# Antibody mutations against a PemK/MazF toxin

The surface this antibody Fv covers is a loop bearing glycines, acidic residues and a tryptophan, bordered by strands and loops with several basic side chains. It belongs to a PemK/MazF family toxin from a type II toxin-antitoxin system of Verrucomicrobiota.

Target: MKPWDIYTYEFEGAGAHPAVIVSHPDRVAKADWINVLLCTTQRANRPPKETEVRLNGADGLDWETLCRCDALWLVEKSKLKGKRGTVAQVRRRQIVNKINAAMGWKLV

Starting antibody: VH: EVQLVESGGGLVQPGGSLRLSCAASGFTSGYFNANWVRQAPGKGLEWVSWIRNNGSEKYYADSVKGRFTISRDNAKNSLSLQMNSLRDEDTAVYYCARTIVTNSGRYKHVWGQGTTVTVSS VL: DIQMTQSPSSVSASVGDRVTITCRASQGIDDYLAWYQQKPGKAPKFLIYAADILQSGVPSRFSGSGSGTDFTLTISSLQPEDFATYYCLQLWSHPRTFGGGTKVEIK

Predicted starting complex, target first:
């Protein structure tokens, strides 16, 4: 299990969704609880919002999803199930930029 | 229109080997997870093997584990199934299946036409 | 391993009938289920992914439903070209597993 891996997680109140691991490699290796971004299923077949990045087969998925870069969750690592893919290298900078923008950190 | 085309099937004796290939015809972009699926005469579909889009992970049905090896070379846009120590029960039509990107930019899940493997004394 | 139990094994129906095919997983697979159609001597054709999403070009008379363990494929008004064998596939875990198939035959 590594940063940028995509697993399935049962989110309280939202159900089972793809989850992109975004914690530092040391935290992913050592901690019981790690940070992920919640992804949607592509049921509405809609364009991504400003805070979303489309993930697809280039990221190893069997079908498309929207990675919500404003939906940062702390989750129990042992409950991450079924590796679905790994975010493609070229897409990672886009996700990091959208996380930063969604959190407003540049303003500090 | 992109199509998948399997090749390398044929008649082989038990204990023999074959190498199946899967090629995409037409324009495609990106690399996607790929499957081999087989169907014995008069039987249902059986999943055989799967490979991650970048080749980093491979899985096999228990019935073929240790005898079959899935591989890909993305630079050559090739997908293969090496089949060793073939048995009578491996007789089937073998299909490759994967997602492609069409000329219009849509994702589509497609199967090849199949290649027949016959294992007979 | 996840077992997929598909029923019925066959159904006889007339053009215009509503046909319902079920698939049950031995454990929860969320919506990681696909449906395929196969005609004799032909390669399978992808119909539905994520339990209920039609692939582009699939007629709207096909629909899927379900989540967890119980899934349904429905053909709302059977057409002559729909006589085929239908398979479900779980994509939750490896090894990936097909249902046993349902043959839809003309009455």
């Amino acid at each position: 299990m590594k940063p940028w891996d995509i697993y399935t997680y049962e989110f309280e109140g939202a159900g089972a969704h793809p989850a992109v691991i975004v914690s530092h490699p040391d935290r992913v290796a050592k901690a019981d609880w790690i940070n992920v971004l919640l992804c949607t299923t592509q049921r509405a077949n809609r364009p991504p919002k400003e805070t979303e990045v489309r993930l697809n087969g280039a990221d190893g998925l069997d079908w498309e999803t929207l990675c919500r870069c404003d939906a940062l969750w702390l989750v129990e690592k042992s409950k991450l199930k079924g590796k679905r893919g790994t975010v493609a290298q070229v897409r990672r900078r886009q996700i990091v930029n959208k996380i930063n923008a969604a959190m407003g950190w540049k303003l500090v | 229109e992109v199509q998948l085309v399997e090749s390398g099937g044929g008649l082989v004796q038990p204990g023999g080997s074959l190498r199946l290939s899967c090629a995409a015809s037409g324009f495609t972009s990106g690399y996607f997870n790929a499957n081999w699926v087989r169907q014995a005469p008069g039987k249902g579909l059986e999943w055989v093997s799967w490979i991650r889009n970048n080749g980093s992970e491979k899985y096999y049905a228990d019935s073929v584990k240790g005898r079959f090896t899935i591989s890909r070379d993305n630079a050559k846009n090739s997908l293969s199934l090496q089949m060793n120590s073939l048995r009578d029960e491996d007789t089937a039509v073998y299909y490759c299946a994967r997602t492609i990107v069409t000329n219009s930019g849509r994702y589509k899940h497609v199967w090849g036409q199949g290649t027949t493997v016959t294992v007979s004394s | 391993d996840i077992q997929m139990t598909q029923s019925p094994s066959s159904v006889s129906a007339s053009v215009g009938d509503r046909v319902t095919i079920t698939c049950r997983a031995s454990q929860g697979i969320d919506d990681y289920l696909a449906w395929y159609q196969q005609k004799p001597g032909k390669a399978p054709k992808f119909l539905i992914y994520a339990a209920d999403i039609l692939q582009s070009g699939v007629p709207s008379r096909f629909s899927g439903s379900g989540s967890g363990t119980d899934f349904t494929l429905t053909i709302s008004s059977l057409q002559p070209e729909d006589f085929a064998t239908y398979y479900c596939l779980q994509l939750w875990s490896h090894p990936r597993t097909f249902g046993g198939g349902t043959k839809v035959e003309i009455k």

All structures and binding outcomes here are computed, not measured. Each round mutates the parent, the best design so far, and numbering is sequential along each chain.

## Light-chain tyrosine 32 to aspartate

Can a short acid replace this CDR-L1 ring?

Prediction: The modelled interface deteriorates. Tyr32 rests against target Trp63 and Arg84. The aspartate cannot be placed reliably, so lost packing is only a plausible cause.

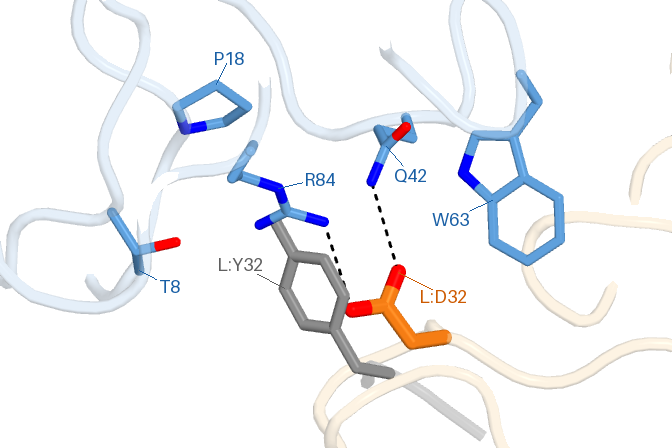
Light-chain tyrosine 32 to aspartate near target Trp63 and Arg84, with the old side chain gray, the new orange and target residues blue. Throughout, dashed lines are the polar contacts of just the one model drawn; a bond that most other predictions lack is treated as absent in the text.

## Heavy-chain tyrosine 107 to aspartate

What does the same exchange do in CDR-H3?

Prediction: Predicted affinity is far higher, and this becomes the parent. Both residues touch target Asn56 and Glu64, but aspartate trades a hydrogen bond to Asn56 for one to the target's Gly57 backbone and another from its own backbone to Glu64. A compact polar group seems to fit, despite Glu64's like charge.

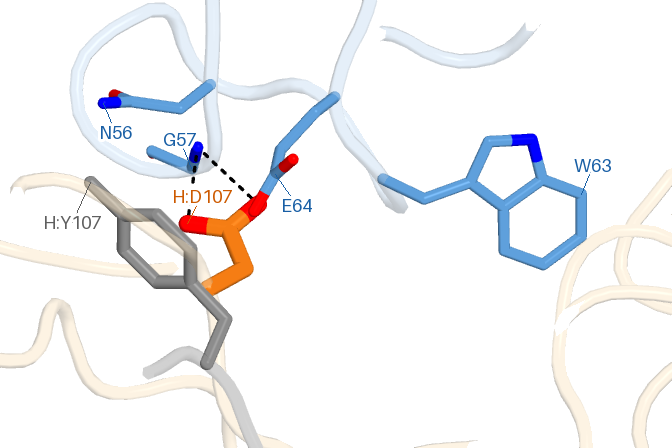
Heavy-chain tyrosine 107 to aspartate beside target Asn56, Gly57 and Glu64.

## Heavy-chain glycine 105 to asparagine and aspartate 107 to glutamine

How do two amides fare in CDR-H3?

Prediction: Together they lower predicted affinity. Asn105 loses glycine's backbone hydrogen bond to target Asn56, while Gln107 keeps aspartate's bonds and adds one to the target's Asp62 backbone. That points toward position 105, without isolating it.

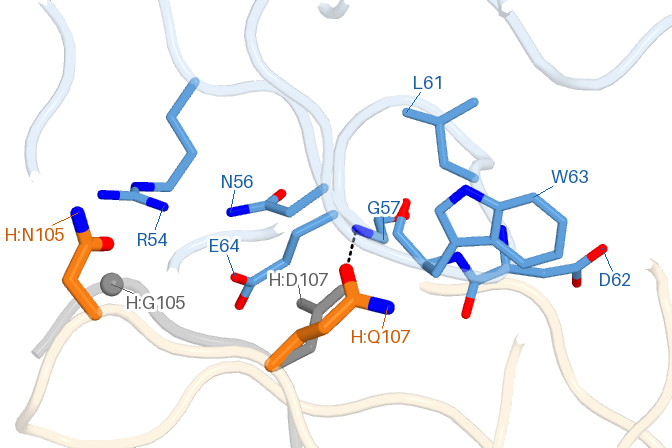
Heavy-chain glycine 105 to asparagine and aspartate 107 to glutamine near target Asn56, Asp62 and Glu64.

## Heavy-chain glutamate 57 to aspartate and light-chain tryptophan 92 to tyrosine

What follows from a shorter acid and a smaller ring?

Prediction: Predicted affinity is about level, and the parent stays. Heavy-chain Asp57 loses the salt bridge to target Lys83. Light-chain Tyr92 only grazes target Arg84, where tryptophan meets both Thr8 and Arg84. The contacts do not explain why this costs so little.

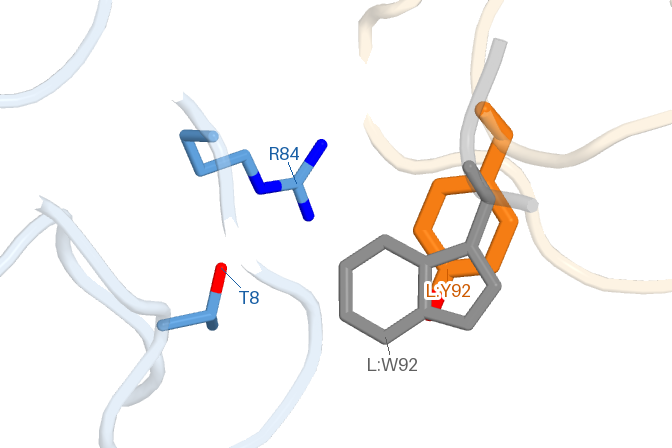
Light-chain tryptophan 92 to tyrosine with target Thr8 and Arg84.

## Heavy-chain arginine 106 to tyrosine and aspartate 107 to alanine

What if both neighbouring charges go?

Prediction: The modelled interface deteriorates sharply. Tyr106 gives up arginine's salt bridge to target Glu64 and its packing against target Arg54. Ala107 holds target Glu64 but loses Asn56 and Gly57. Either mutation, or both, could be responsible.

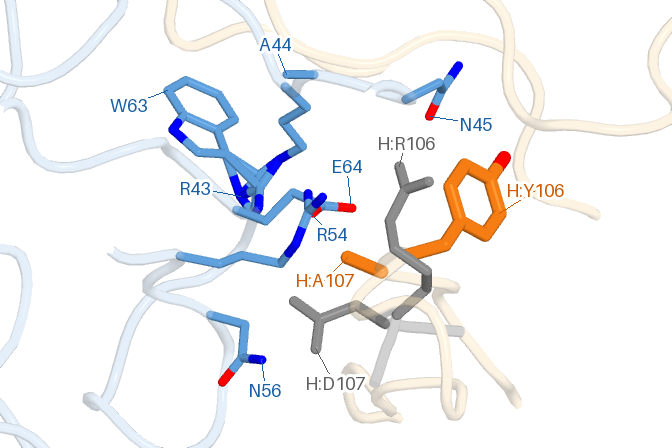
Heavy-chain arginine 106 to tyrosine and aspartate 107 to alanine near target Arg54, Asn56 and Glu64.

## Heavy-chain aspartate 107 to leucine and light-chain isoleucine 53 to leucine

Does leucine suit these two sites?

Prediction: Predicted affinity is lower. Heavy-chain Leu107 lies against target Asn56, Trp63 and Glu64 without aspartate's hydrogen bonds. Light-chain Leu53 still touches target Arg43, making position 107 the likelier cause.

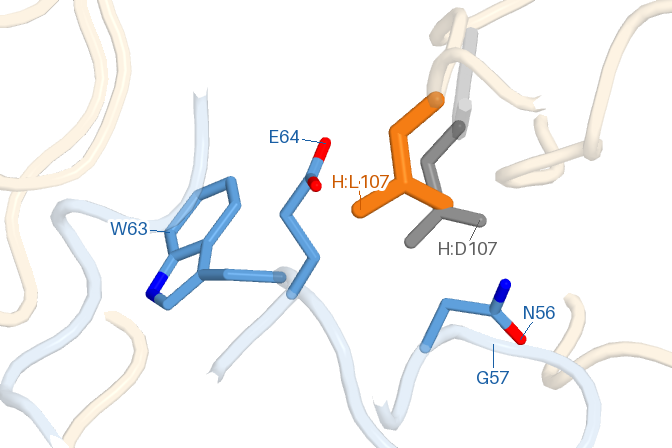
Heavy-chain aspartate 107 to leucine beside target Asn56, Trp63 and Glu64.

## Heavy-chain arginine 52 to asparagine and light-chain leucine 91 to glutamate

What happens when CDR-H2 loses a positive charge and CDR-L3 gains a negative one?

Prediction: The pair gives much lower predicted affinity. Heavy-chain Asn52 loses arginine's hydrogen bond to the target's Arg84 backbone. Light-chain Glu91 keeps leucine's contacts and adds a hydrogen bond to target Trp63, but sits near target Asp62. Repulsion and the lost bond may both contribute.

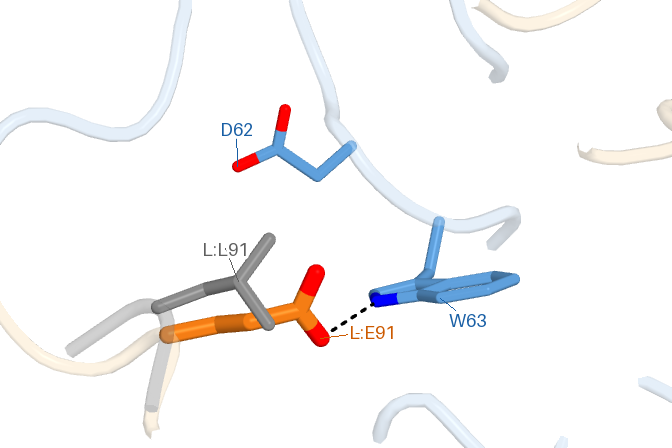
Light-chain leucine 91 to glutamate with target Asp62 and Trp63.

## Heavy-chain aspartate 107 to asparagine

Does the charge here matter?

Prediction: Predicted affinity is essentially unchanged, so aspartate stays. Asparagine keeps the hydrogen bonds, removes the like charge beside target Glu64, and reaches target Trp63 and the Asp62 backbone. Size and polarity appear to count more than charge.

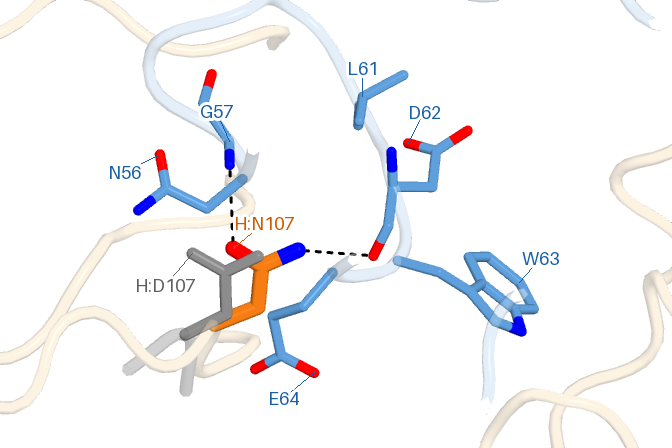
Heavy-chain aspartate 107 to asparagine near target Asp62, Trp63 and Glu64.

## Heavy-chain histidine 109 to tyrosine

What does a larger ring do late in CDR-H3?

Prediction: The modelled interface deteriorates. Histidine only brushes target Asp62 and Trp63, whereas tyrosine presses against both and hydrogen-bonds to the Asp62 backbone. These added contacts leave the decline unexplained.

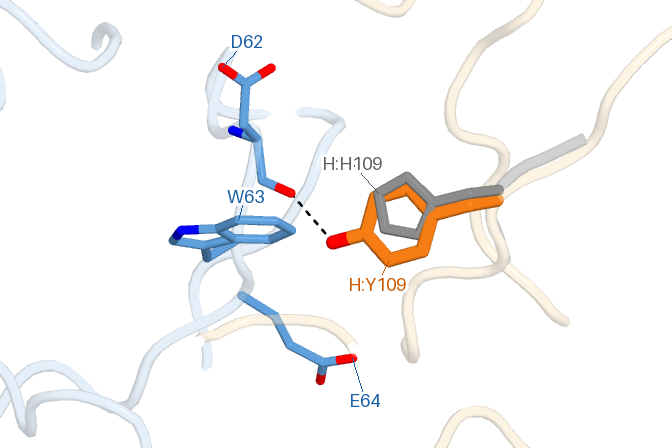
Heavy-chain histidine 109 to tyrosine beside target Asp62 and Trp63.

## Heavy-chain glycine 105 to threonine

Can this position take a branched side chain?

Prediction: With threonine, predicted affinity is lower. The backbone hydrogen bond to target Asn56 disappears, as it does with asparagine, and no lasting contact replaces it. Glycine may permit a loop shape that larger residues resist.

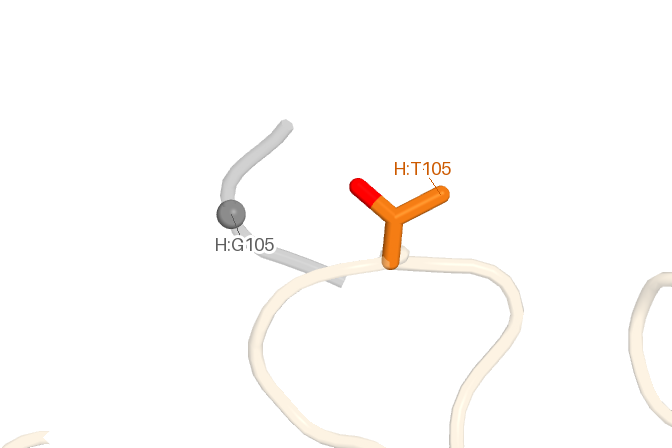
Heavy-chain glycine 105 to threonine, with the parent overlaid on the new pose and no target residue near enough to draw.

## Heavy-chain aspartate 107 to serine

How does a small hydroxyl compare with the acid?

Prediction: The modelled interface holds about steady, and the parent remains. Serine loses target Asn56 and Gly57, touches Trp63 and keeps its backbone bond to Glu64. New hydrogen bonds may compensate, from heavy-chain His109 to the target's Asp62 backbone and from light-chain Tyr49 to target Glu64.

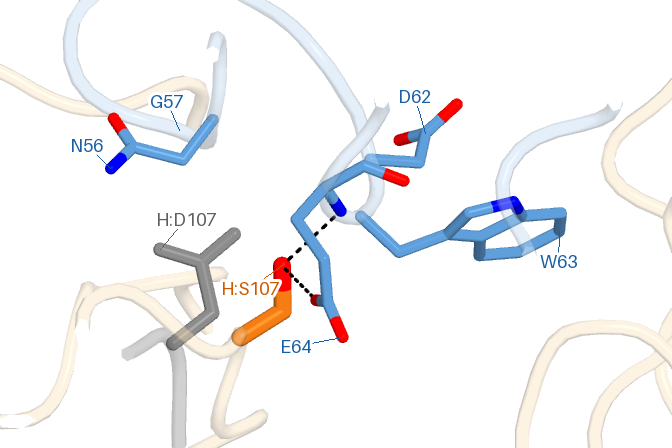
Heavy-chain aspartate 107 to serine near target Asp62, Trp63 and Glu64.

## Heavy-chain phenylalanine 32 to glycine

What comes of removing this CDR-H1 side chain?

Prediction: The modelled interface improves greatly, and glycine is carried forward. Phenylalanine leans on target Gly57 and Ala58, while glycine scarcely reaches Gly57. Heavy-chain Asn53 now meets target Gly60, suggesting that less bulk lets neighbouring loops settle closer.

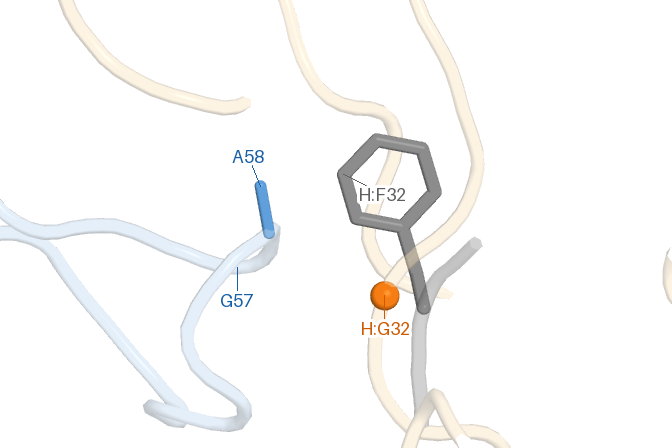
Heavy-chain phenylalanine 32 to glycine with target Gly57 and Ala58.

## Heavy-chain glycine 32 to leucine

How does an aliphatic side chain behave here?

Prediction: Predicted affinity is far lower. Leucine restores packing against target Gly57 and Ala58, but heavy-chain Arg52 and Asn53 lose theirs against target Gly60, as does heavy-chain Val101 against target Gly57. Like phenylalanine, it probably props the surfaces apart.

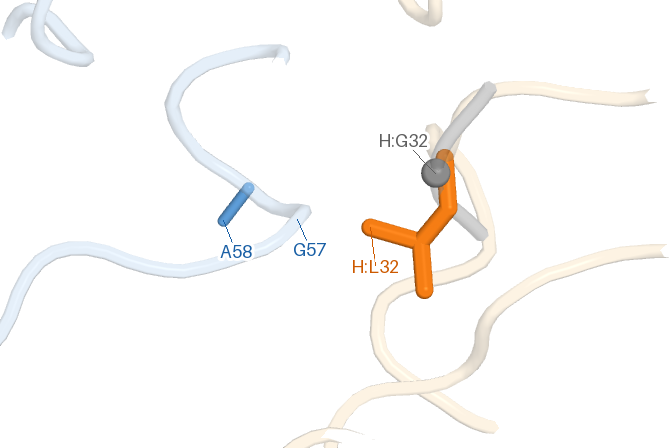
Heavy-chain glycine 32 to leucine with target Gly57 and Ala58.

## Light-chain glutamine 55 to glutamate

Does an extra charge in CDR-L2 register?

Prediction: Predicted affinity hardly moves, and the parent stays. Neither residue makes consistent contact with the target, which likely explains the indifference.

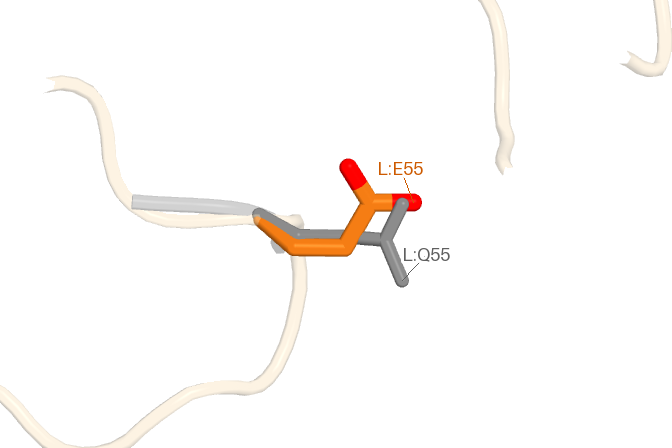
Light-chain glutamine 55 to glutamate, with no target residue near enough to draw.

## Heavy-chain asparagine 33 to valine and light-chain aspartate 52 to lysine

What results from a nonpolar residue in CDR-H1 and a charge reversal in CDR-L2?

Prediction: The modelled interface improves, giving a new parent. Heavy-chain Val33 loses hydrogen bonds to target Asp62 and the Gly60 backbone, and light-chain Lys52 loses the salt bridge to target Arg43. However, heavy-chain Val101 gains packing against target Asn56, and light-chain Ile53 against target Thr41 and Gln42. The benefit may be indirect, and neither mutation can take sole credit.

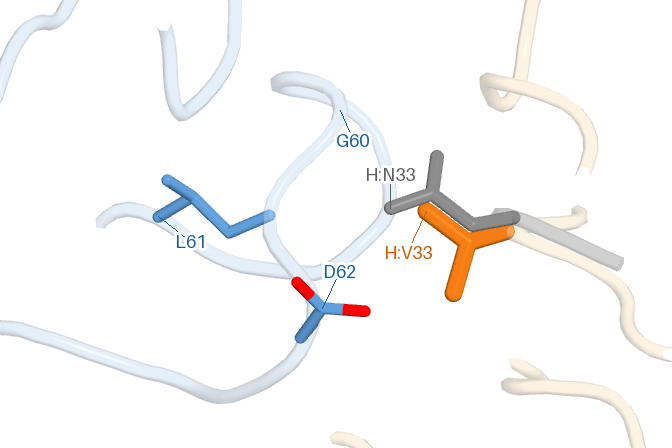
Heavy-chain asparagine 33 to valine near target Gly60, Leu61 and Asp62.

## The resulting design

The best design combines heavy-chain phenylalanine 32 to glycine, asparagine 33 to valine and tyrosine 107 to aspartate with light-chain aspartate 52 to lysine. Its interface is confidently modelled, and its predicted affinity is far higher than the starting antibody's.

Final antibody: VH: EVQLVESGGGLVQPGGSLRLSCAASGFTSGYGVANWVRQAPGKGLEWVSWIRNNGSEKYYADSVKGRFTISRDNAKNSLSLQMNSLRDEDTAVYYCARTIVTNSGRDKHVWGQGTTVTVSS VL: DIQMTQSPSSVSASVGDRVTITCRASQGIDDYLAWYQQKPGKAPKFLIYAAKILQSGVPSRFSGSGSGTDFTLTISSLQPEDFATYYCLQLWSHPRTFGGGTKVEIK

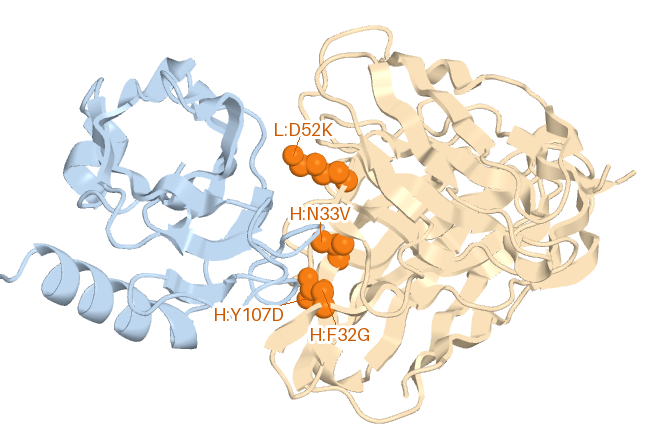
The final complex, with the target pale blue, the antibody pale orange and side chains that differ from the start as orange spheres.

## What this target wants

The predictions favor a close fit to the target loop from Asn56 to Glu64. On the heavy chain, that means glycine at 32 and 105 and a small polar residue at 107, whether aspartate, asparagine or serine. They also favor keeping heavy-chain Arg52, which hydrogen-bonds to target backbone, and Arg106, which pairs with target Glu64, though that evidence comes from paired mutations.

On the light chain, the favored design surrounds target Trp63 with the aromatic and nonpolar side chains of Tyr32, Tyr49, Ala50 and Leu91, while Arg96 pairs with target Asp62.

The predictions disfavor bulk at heavy-chain 32, large hydrophobic residues at 107 and tyrosine at 109, along with aspartate at light-chain 32 and possibly glutamate at 91. More contact at one position need not raise predicted affinity, so judge each side chain by what it lets its neighbours reach as well.